# Fitting a minibinder to a haloacid dehalogenase

The site on this Agaricomycetes haloacid dehalogenase poses a mixed chemical problem: small hydrophobic patches on its helices lie beside loops carrying both acidic and basic side chains. A binder has to cover the former while accommodating the latter. Ours is a 70-residue minibinder that meets the site with two helices.

Target sequence: MSGGGYMHVLAFDIYGTILDTNTINVGLQSLLDIGEQKSTEICLLWRRYQLEYTWRLNSMGIYEPFDVVTSRAIEHALAEHGIKFDERKIVQIMAAYNRLQEFDDAAPAMQELRKLPNIEIVIFSNGTEDMVTKALQVDSLSTLTKRMFLADAAQTYKPSRAIYDGLVRHVNEGASQPVAADHVWLVSGNPFDVTGARSAGLQAIWVDRSSSGWIDRASRFEPTKVVQSLGEVVEFVRSL

Starting binder: MESSSGEETEEEREERKFKRKLRYFLRQVEAFIEIKIEEKKKNDDDDDDDDDDIDKEIEEFIANLFKKLF

Here is the predicted structure of the unmutated complex.
């Protein structure tokens, strides 16, 4: 035990952490023939309803896959803005959503983390396998899809306790060196995910993409570490 | 020189940003083309005029997206 290499698992969130969900904005402007300001408002509502729907479904004890949730959320946002749409338009928007741009720091950070012998990386996302695989279909990130734990496997969404317990079980399946929950580190830009992970006994690194500081007030749980980039995640993890 | 090891030059940073934007553009175009092909299959339409209409839609999408990105 002491003096041996302790394994740590980094469980990376996708949307808002590795993928910049704001990059859908230009696609939406083109697909809906709308201006930048209107597109920004719709994108914000889309994300709000997308997440809200997952929380509402959790509360009702119902599971729908994330592509269905995401599709219904854009329909809601468009309806609220009085924008007419048909099924073909929604399919086009969803195809664009499945090709979001990654943040600049993602590929360099993953390259450095792969060099660390005591670190395992797993993708941990609400997204479906199809969504995540398509989104990470870039040379520098595509190998991340070899090891994923997704909401479909747990049949529930973040931040329910069950999905974090499922993650810990998943990373330990067949492991020669099982890890305790406190050696599983969520890496997420999403405060609800950070507090969910912490409440389940995981460590959590909050990636403060907007430099807002920690302003979440839903619970007493707080991140283990606050960083402003995935490069800072690498720096922190080297000290473990 | 404050830091030379591992640091990007401004030219390298601008090239990287351009390549990322271009990759995003091409992936969005690919997605749109895939959807248009699937739409044609679902319509079960053997009319060759559909191919000309799809080409025009794709060209318009490409032009509009390029203009907004670049």
């Amino acid at each position: 035990m002491s003096g041996g290499g302790y394994m740590h698992v980094l469980a990376f969130d996708i949307y808002g952490t590795i993928l910049d969900t704001n990059t859908i904005n230009v696609g939406l402007q083109s697909l809906l023939d709308i201006g930048e300001q209107k597109s920004t408002e719709i994108c914000l509502l889309w994300r709000r309803y997308q997440l809200e729907y997952t929380w509402r479904l959790n509360s009702m004890g119902i599971y729908e896959p994330f592509d269905v949730v995401t599709s219904r959320a854009i329909e809601h946002a468009l309806a609220e803005h009085g924008i007419k749409f048909d099924e073909r338009k929604i399919v086009q928007i969803m195809a664009a959503y499945n090709r979001l741009q990654e943040f600049d720091d993602a590929a360099p950070a993953m390259q450095e983390l792969r060099k660390l012998p005591n670190i395992e990386i797993v993708i941990f996302s609400n997204g479906t396998e199809d969504m995540v695989t398509k989104a990470l279909q870039v040379d520098s990130l595509s190998t991340l899809t070899k090891r994923m734990f997704l909401a479909d496997a747990a049949q529930t969404y973040k931040p329910s306790r069950a999905i974090y317990d499922g993650l810990v079980r998943h990373v330990n399946e067949g492991a020669s060196q099982p890890v305790a929950a406190d050696h599983v580190w969520l890496v997420s830009g999403n405060p609800f995910d950070v507090t969910g992970a912490r409440s389940a006994g995981l460590q959590a690194i909050w990636v403060d993409r907007s430099s807002s500081g920690w302003i979440d007030r839903a619970s007493r749980f707080e991140p283990t570490k606050v960083v402003q980039s995935l490069g800072e995640v690498v720096e922190f993890v080297r000290s473990l | 020189m404050e830091s030379s090891s591992g640091e990007e030059t401004e030219e390298e940073r601008e090239e990287r940003k351009f390549k990322r934007k271009l990759r995003y553009f091409l992936r969005q175009v690919e997605a749109f083309i895939e959807i248009k092909i699937e739409e044609k299959k679902k319509n079960d339409d053997d009319d060759d005029d559909d191919d000309d209409d799809i080409d025009k839609e794709i060209e318009e999408f490409i032009a509009n997206l390029f203009k907004k990105l670049f």

All structures here are computed, and each effect on binding is a model's judgment of the interface, not a measurement. Every round mutates the baseline, the best binder so far.

## Round 1: R20->K/I35->Y

In the first helix, R20 forms a salt bridge with target D104 and hydrogen-bonds to the backbone of target E102, while I35 rests on target V91 and A95. The pair is predicted to impair binding severely. No reliable pose emerges. Lysine may not reproduce arginine's spread of hydrogen bonds, or tyrosine may be too bulky.

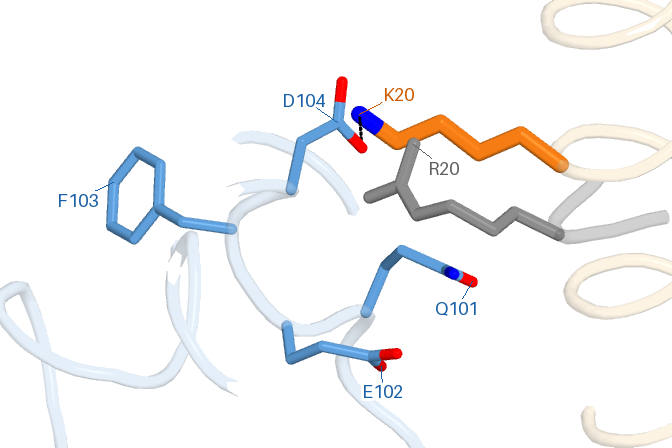
R20->K near target E102 and D104, with the old side chain gray, the new one orange and target residues blue. Each close-up shows one of several predicted models, with close polar atoms joined by dashes; the text goes by what most predictions agree on, which may be fewer bonds.

## Round 2: Y24->I/K56->R

Y24 lies against target T23, V26, L100 and Q101, hydrogen-bonding to the T23 backbone; K56, in the second helix, has no lasting contact. The modelled interface improves, and this becomes the baseline.

I24 touches only target T23 and Q101, and R56 remains free. Nearby, binder R20, R23 and R27 gain polar contacts with target D20, D104 and the L100 backbone, respectively, though R23 loses target E102. Removing the ring may let these arginines settle better.

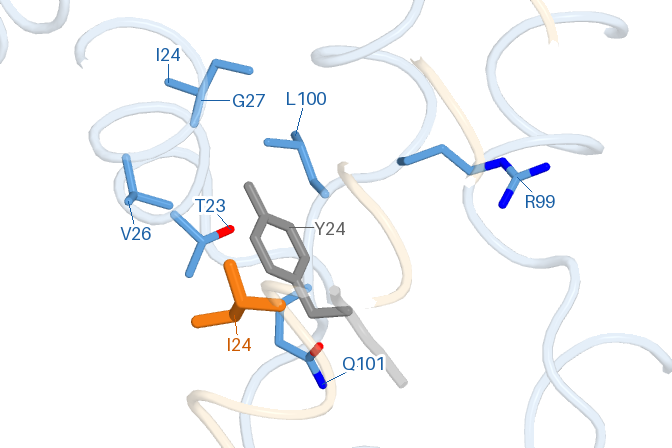
Y24->I beside target T23, V26, L100 and Q101.

## Round 3: I24->M/Q28->R

I24 covers target T23 and Q101, and Q28 hydrogen-bonds to the backbone of target A96 and R99. This variant is far inferior by the score and cannot be placed with confidence. Arginine could forfeit those bonds while bringing positive charge near target R99, but methionine may contribute too.

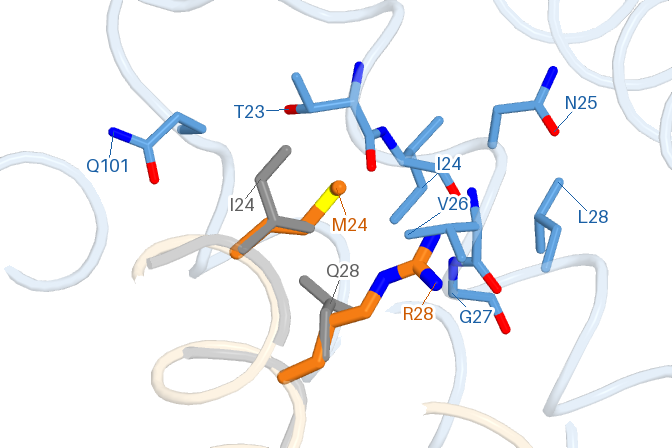
Q28->R/I24->M laid onto the earlier design's pose, near target T23, V26, G27 and Q101.

## Round 4: A31->G/L65->K

A31 sits against target A95 and R99, and L65 against target V26 and S30. The modelled interface deteriorates sharply, leaving no trustworthy pose. Both mutations are plausible causes: glycine removes a packing methyl and loosens helices, while lysine brings charge to a hydrophobic contact.

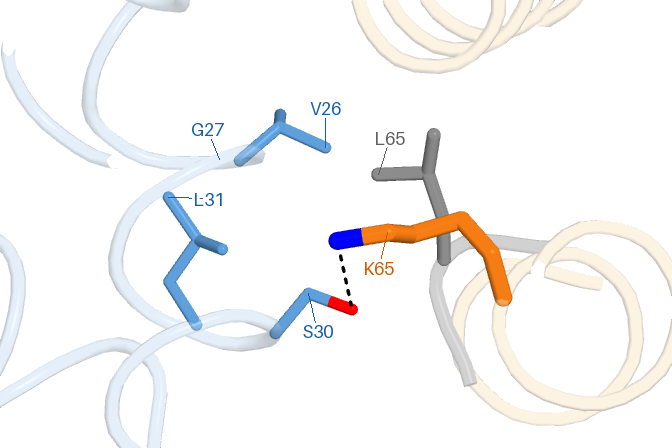
L65->K near target V26 and S30.

## Round 5: E57->F/L65->F

Here the mutations replace E57's salt bridge to target R88 and L65's contacts with target V26 and S30. The result is inferior by the score. F57 finds target L31 and Q92, but F65 keeps only V26, and binder Q28 loses both backbone bonds. The rings may shift the binder away from its better register.

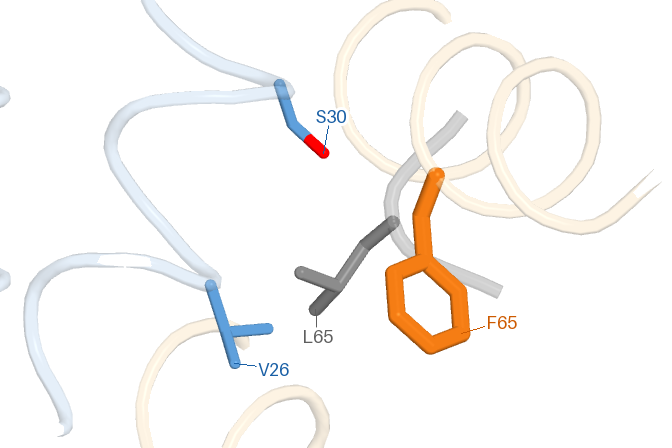
L65->F beside target V26 and S30.

## Round 6: K36->L/K68->N

K36, in the first helix, lies near the like charge of target R88. K68, in the second, touches target Q29 and hydrogen-bonds to the backbone of target I34. The pair is predicted to improve binding, and both mutations are carried forward.

L36 only grazes target R88 and Q92, while N68 keeps Q29 and hydrogen-bonds to target S30. Relief of repulsion, the new bond, or both could account for the gain.

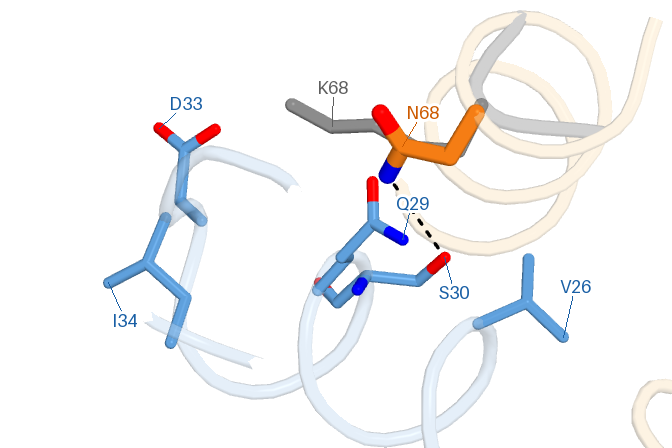
K68->N among target Q29, S30 and I34.

## Round 7: F61->L/L65->Y

F61 covers target S30 and L31, a helical turn from L65 on target V26 and S30. The modelled interface deteriorates. L61 keeps both partners and adds a backbone hydrogen bond, but Y65, like F65, loses S30. Binder R20, R23 and Q28 each lose a polar contact, suggesting that repacking here disturbs the other helix.

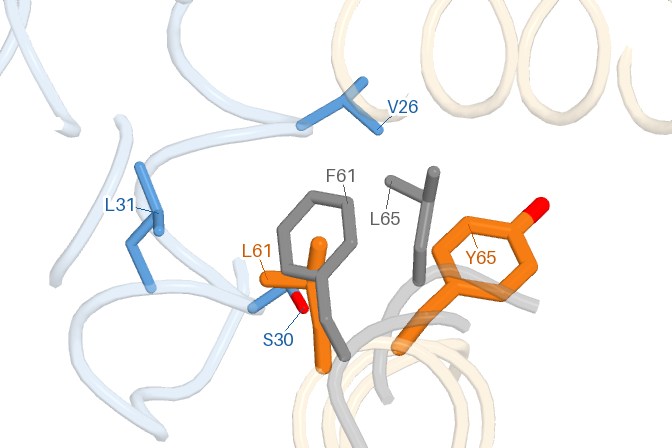
F61->L/L65->Y against target V26, S30 and L31.

## Round 8: Q28->L/N68->F

Both original amides make hydrogen bonds, Q28 to the backbone of target A96 and R99, and N68 to target S30. Replacing them is predicted to impair binding. L28 still touches target A96, and F68 spreads over target Q29, S30 and I34, but this packing apparently cannot repay the lost bonds.

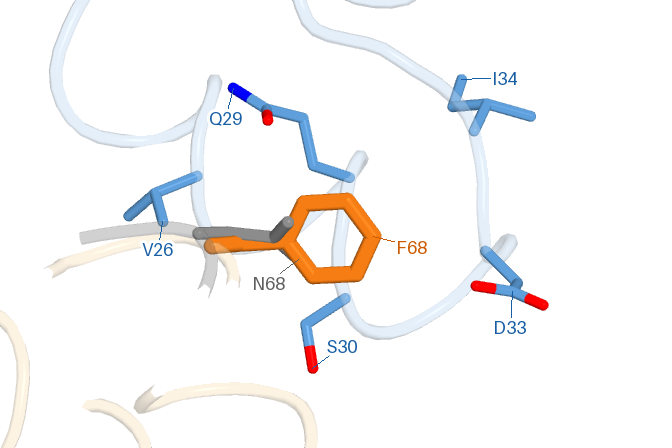
N68->F near target Q29, S30 and I34.

## Round 9: F61->H/N64->H

F61 and N64 both lean on target S30, and F61 also on target L31. By the score, the double histidine is far inferior. Both new rings stay in contact; H61 hydrogen-bonds to S30, while binder N68 loses that bond. A polar ring probably covers L31 less well, although the contacts hardly explain so large a drop.

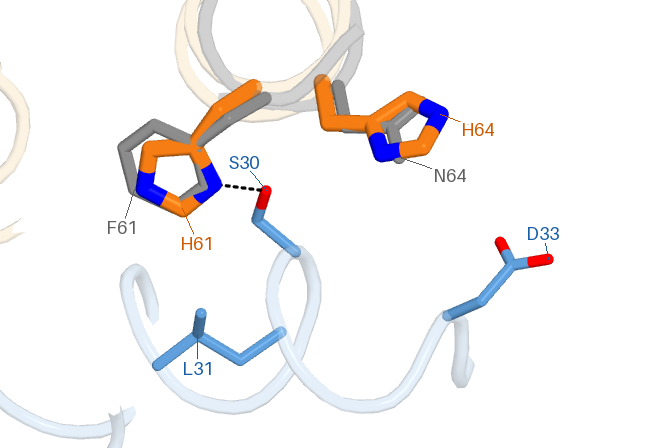
F61->H/N64->H around target S30, L31 and D33.

## Round 10: I35->A/D55->A

I35 meets target V91 and A95, whereas D55 has no persistent partner. The variant is superior by the score and becomes the baseline. A35 now touches target Q92, A55 stays free, and binder A31 regains a contact with target A95 lost in round 6. A smaller residue 35 may let the helix seat better, though alanine at 55 could also stabilize the second helix.

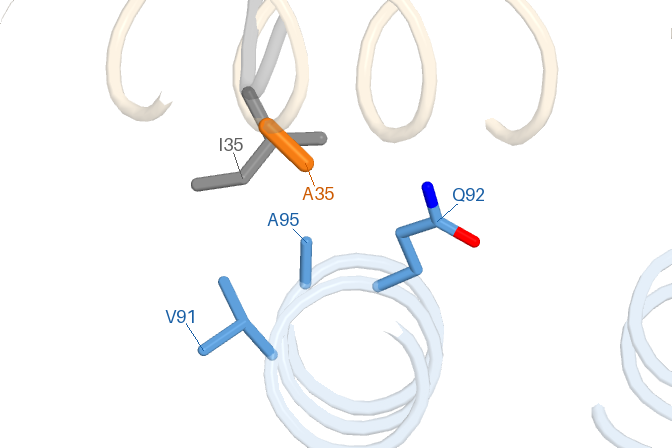
I35->A facing target V91, Q92 and A95.

## Round 11: R20->N/A31->V

R20 bridges target D20 and D104 and bonds to the target E102 backbone; A31 nestles against target A95 and R99. A large loss of binding is predicted. N20 scarcely reaches D104, and binder R16 loses its salt bridge there. V31 adds target A96, but binder Q28 loses its bond to that residue. The dismantled charge network seems the likelier cause, with crowding by valine also possible.

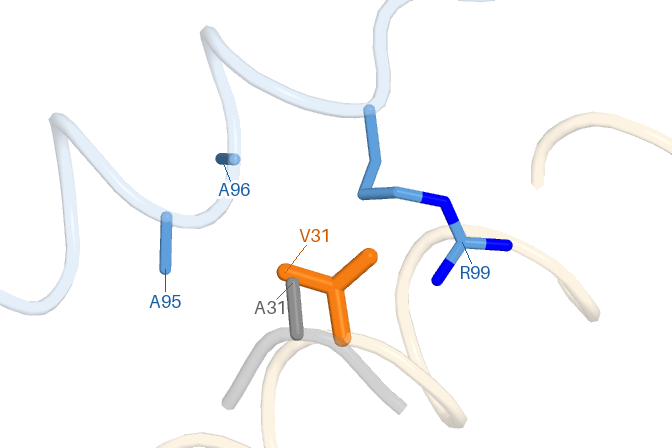
A31->V against target A95, A96 and R99.

## Round 12: R16->W/N64->K

R16 pairs with target D104, and N64 touches target S30. The score is essentially unchanged, so the baseline stays. W16 lies against D104, while K64 keeps S30 and adds a salt bridge to target D33. One bridge may compensate for the other, or neither may matter much.

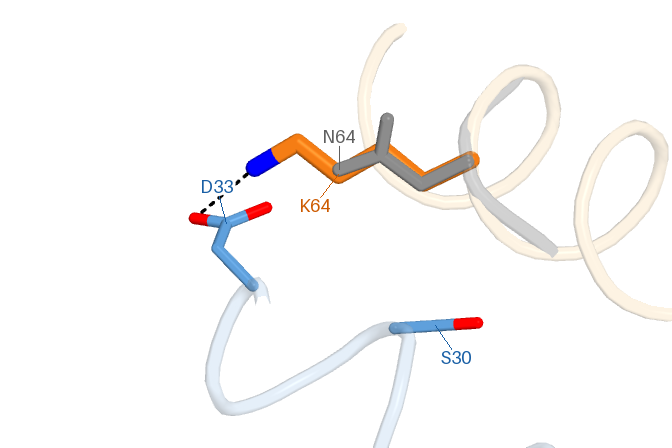
N64->K near target S30 and D33.

## Round 13: R27->L/E30->Q

R27 bonds to target Q101 and the L100 backbone and pairs with target E102, but lies close to positive target R99, which is E30's salt-bridge partner. The modelled interface holds level, and neither mutation is kept. L27 rests on target R99 and Q101, and Q30 on R99. Added packing and reduced repulsion may balance the lost polar contacts.

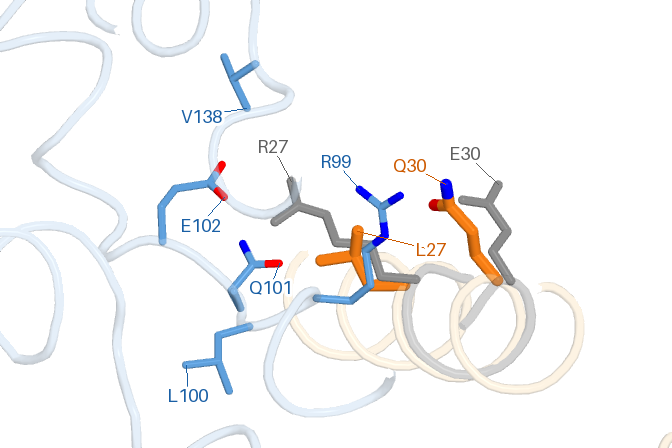
R27->L/E30->Q beside target R99, L100, Q101 and E102.

## Round 14: R27->E/L65->M

R27 again starts with its bonds to target L100, Q101 and E102, and L65 with target V26 and S30. This time the modelled interface deteriorates greatly. E27 pairs with target R99 but loses the other bonds, while M65 keeps both partners. Since leucine was tolerated at 27, lost bonds alone are an unlikely explanation; negative charge near the acidic loop, or methionine's flexibility, may be responsible.

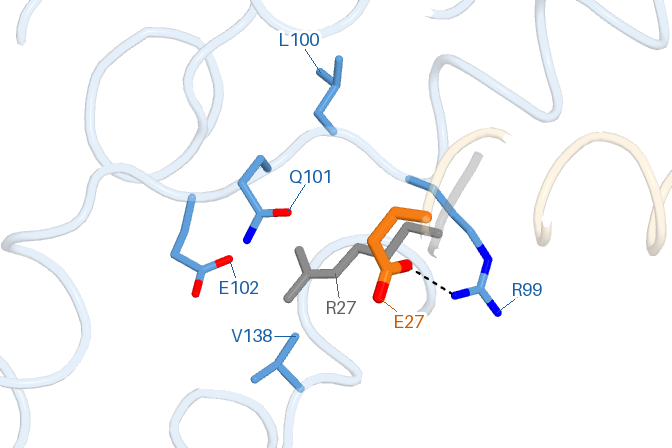
R27->E between target R99 and E102.

## Round 15: E30->Q/E57->K

E30 and E57 form salt bridges with target R99 and R88, respectively. Predicted binding hardly moves, and the baseline stands. Q30 still touches R99, while K57 brings like charge near R88. Both bridges appear dispensable, perhaps because binder E34 and E39 also pair with those arginines.

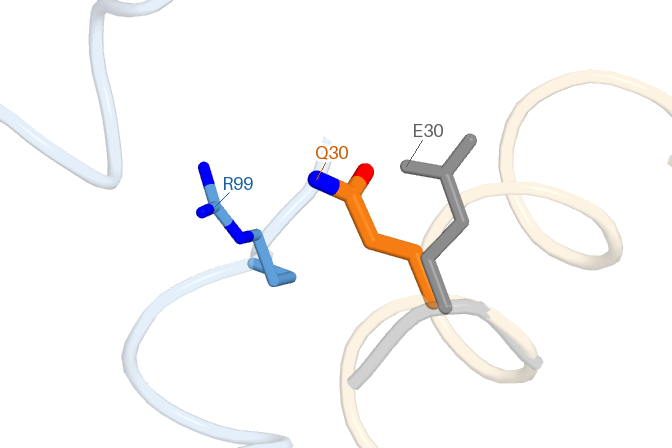
E30->Q beside target R99.

## The final design

The overall best is the round 10 design, carrying Y24->I/I35->A/K36->L/D55->A/K56->R/K68->N. It is far superior to the start by the score, and its interface is predicted with confidence.

Final binder: MESSSGEETEEEREERKFKRKLRIFLRQVEAFIEALIEEKKKNDDDDDDDDDDIAREIEEFIANLFKNLF

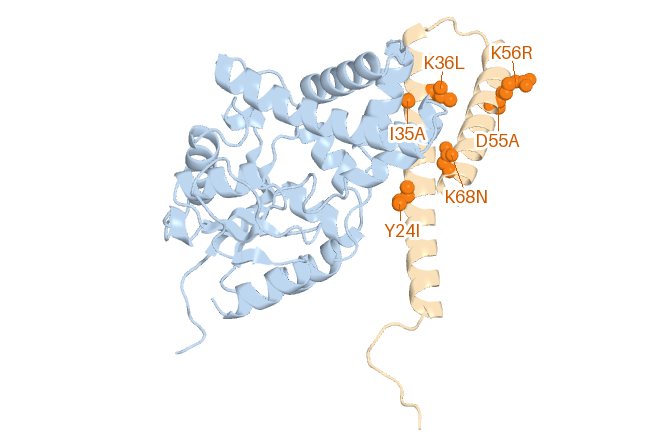
The whole final complex, with the target pale blue, the binder pale orange and side chains that differ from the start as orange spheres.

## What this target wants

Because mutations came in pairs, individual preferences remain inferences. On the binder's first helix, the predictions favor arginine at 20 for target D20 and D104, and glutamine at 28 for the backbone of target A96 and R99. They also favor compact packing: isoleucine at 24, alanine at 31 and 35, and an uncharged residue at 36 near target R88. Position 27 accepts arginine or leucine.

On the second helix, they favor phenylalanine at 61 over target L31, leucine at 65 over target V26, and asparagine at 68 to bond with target S30. The salt bridges from binder 16, 30 and 57 look negotiable.

The predictions argue against aromatic or charged residues at binder 65, histidine at 61, an acid at 27, and trading hydrogen-bonding amides for hydrophobic bulk.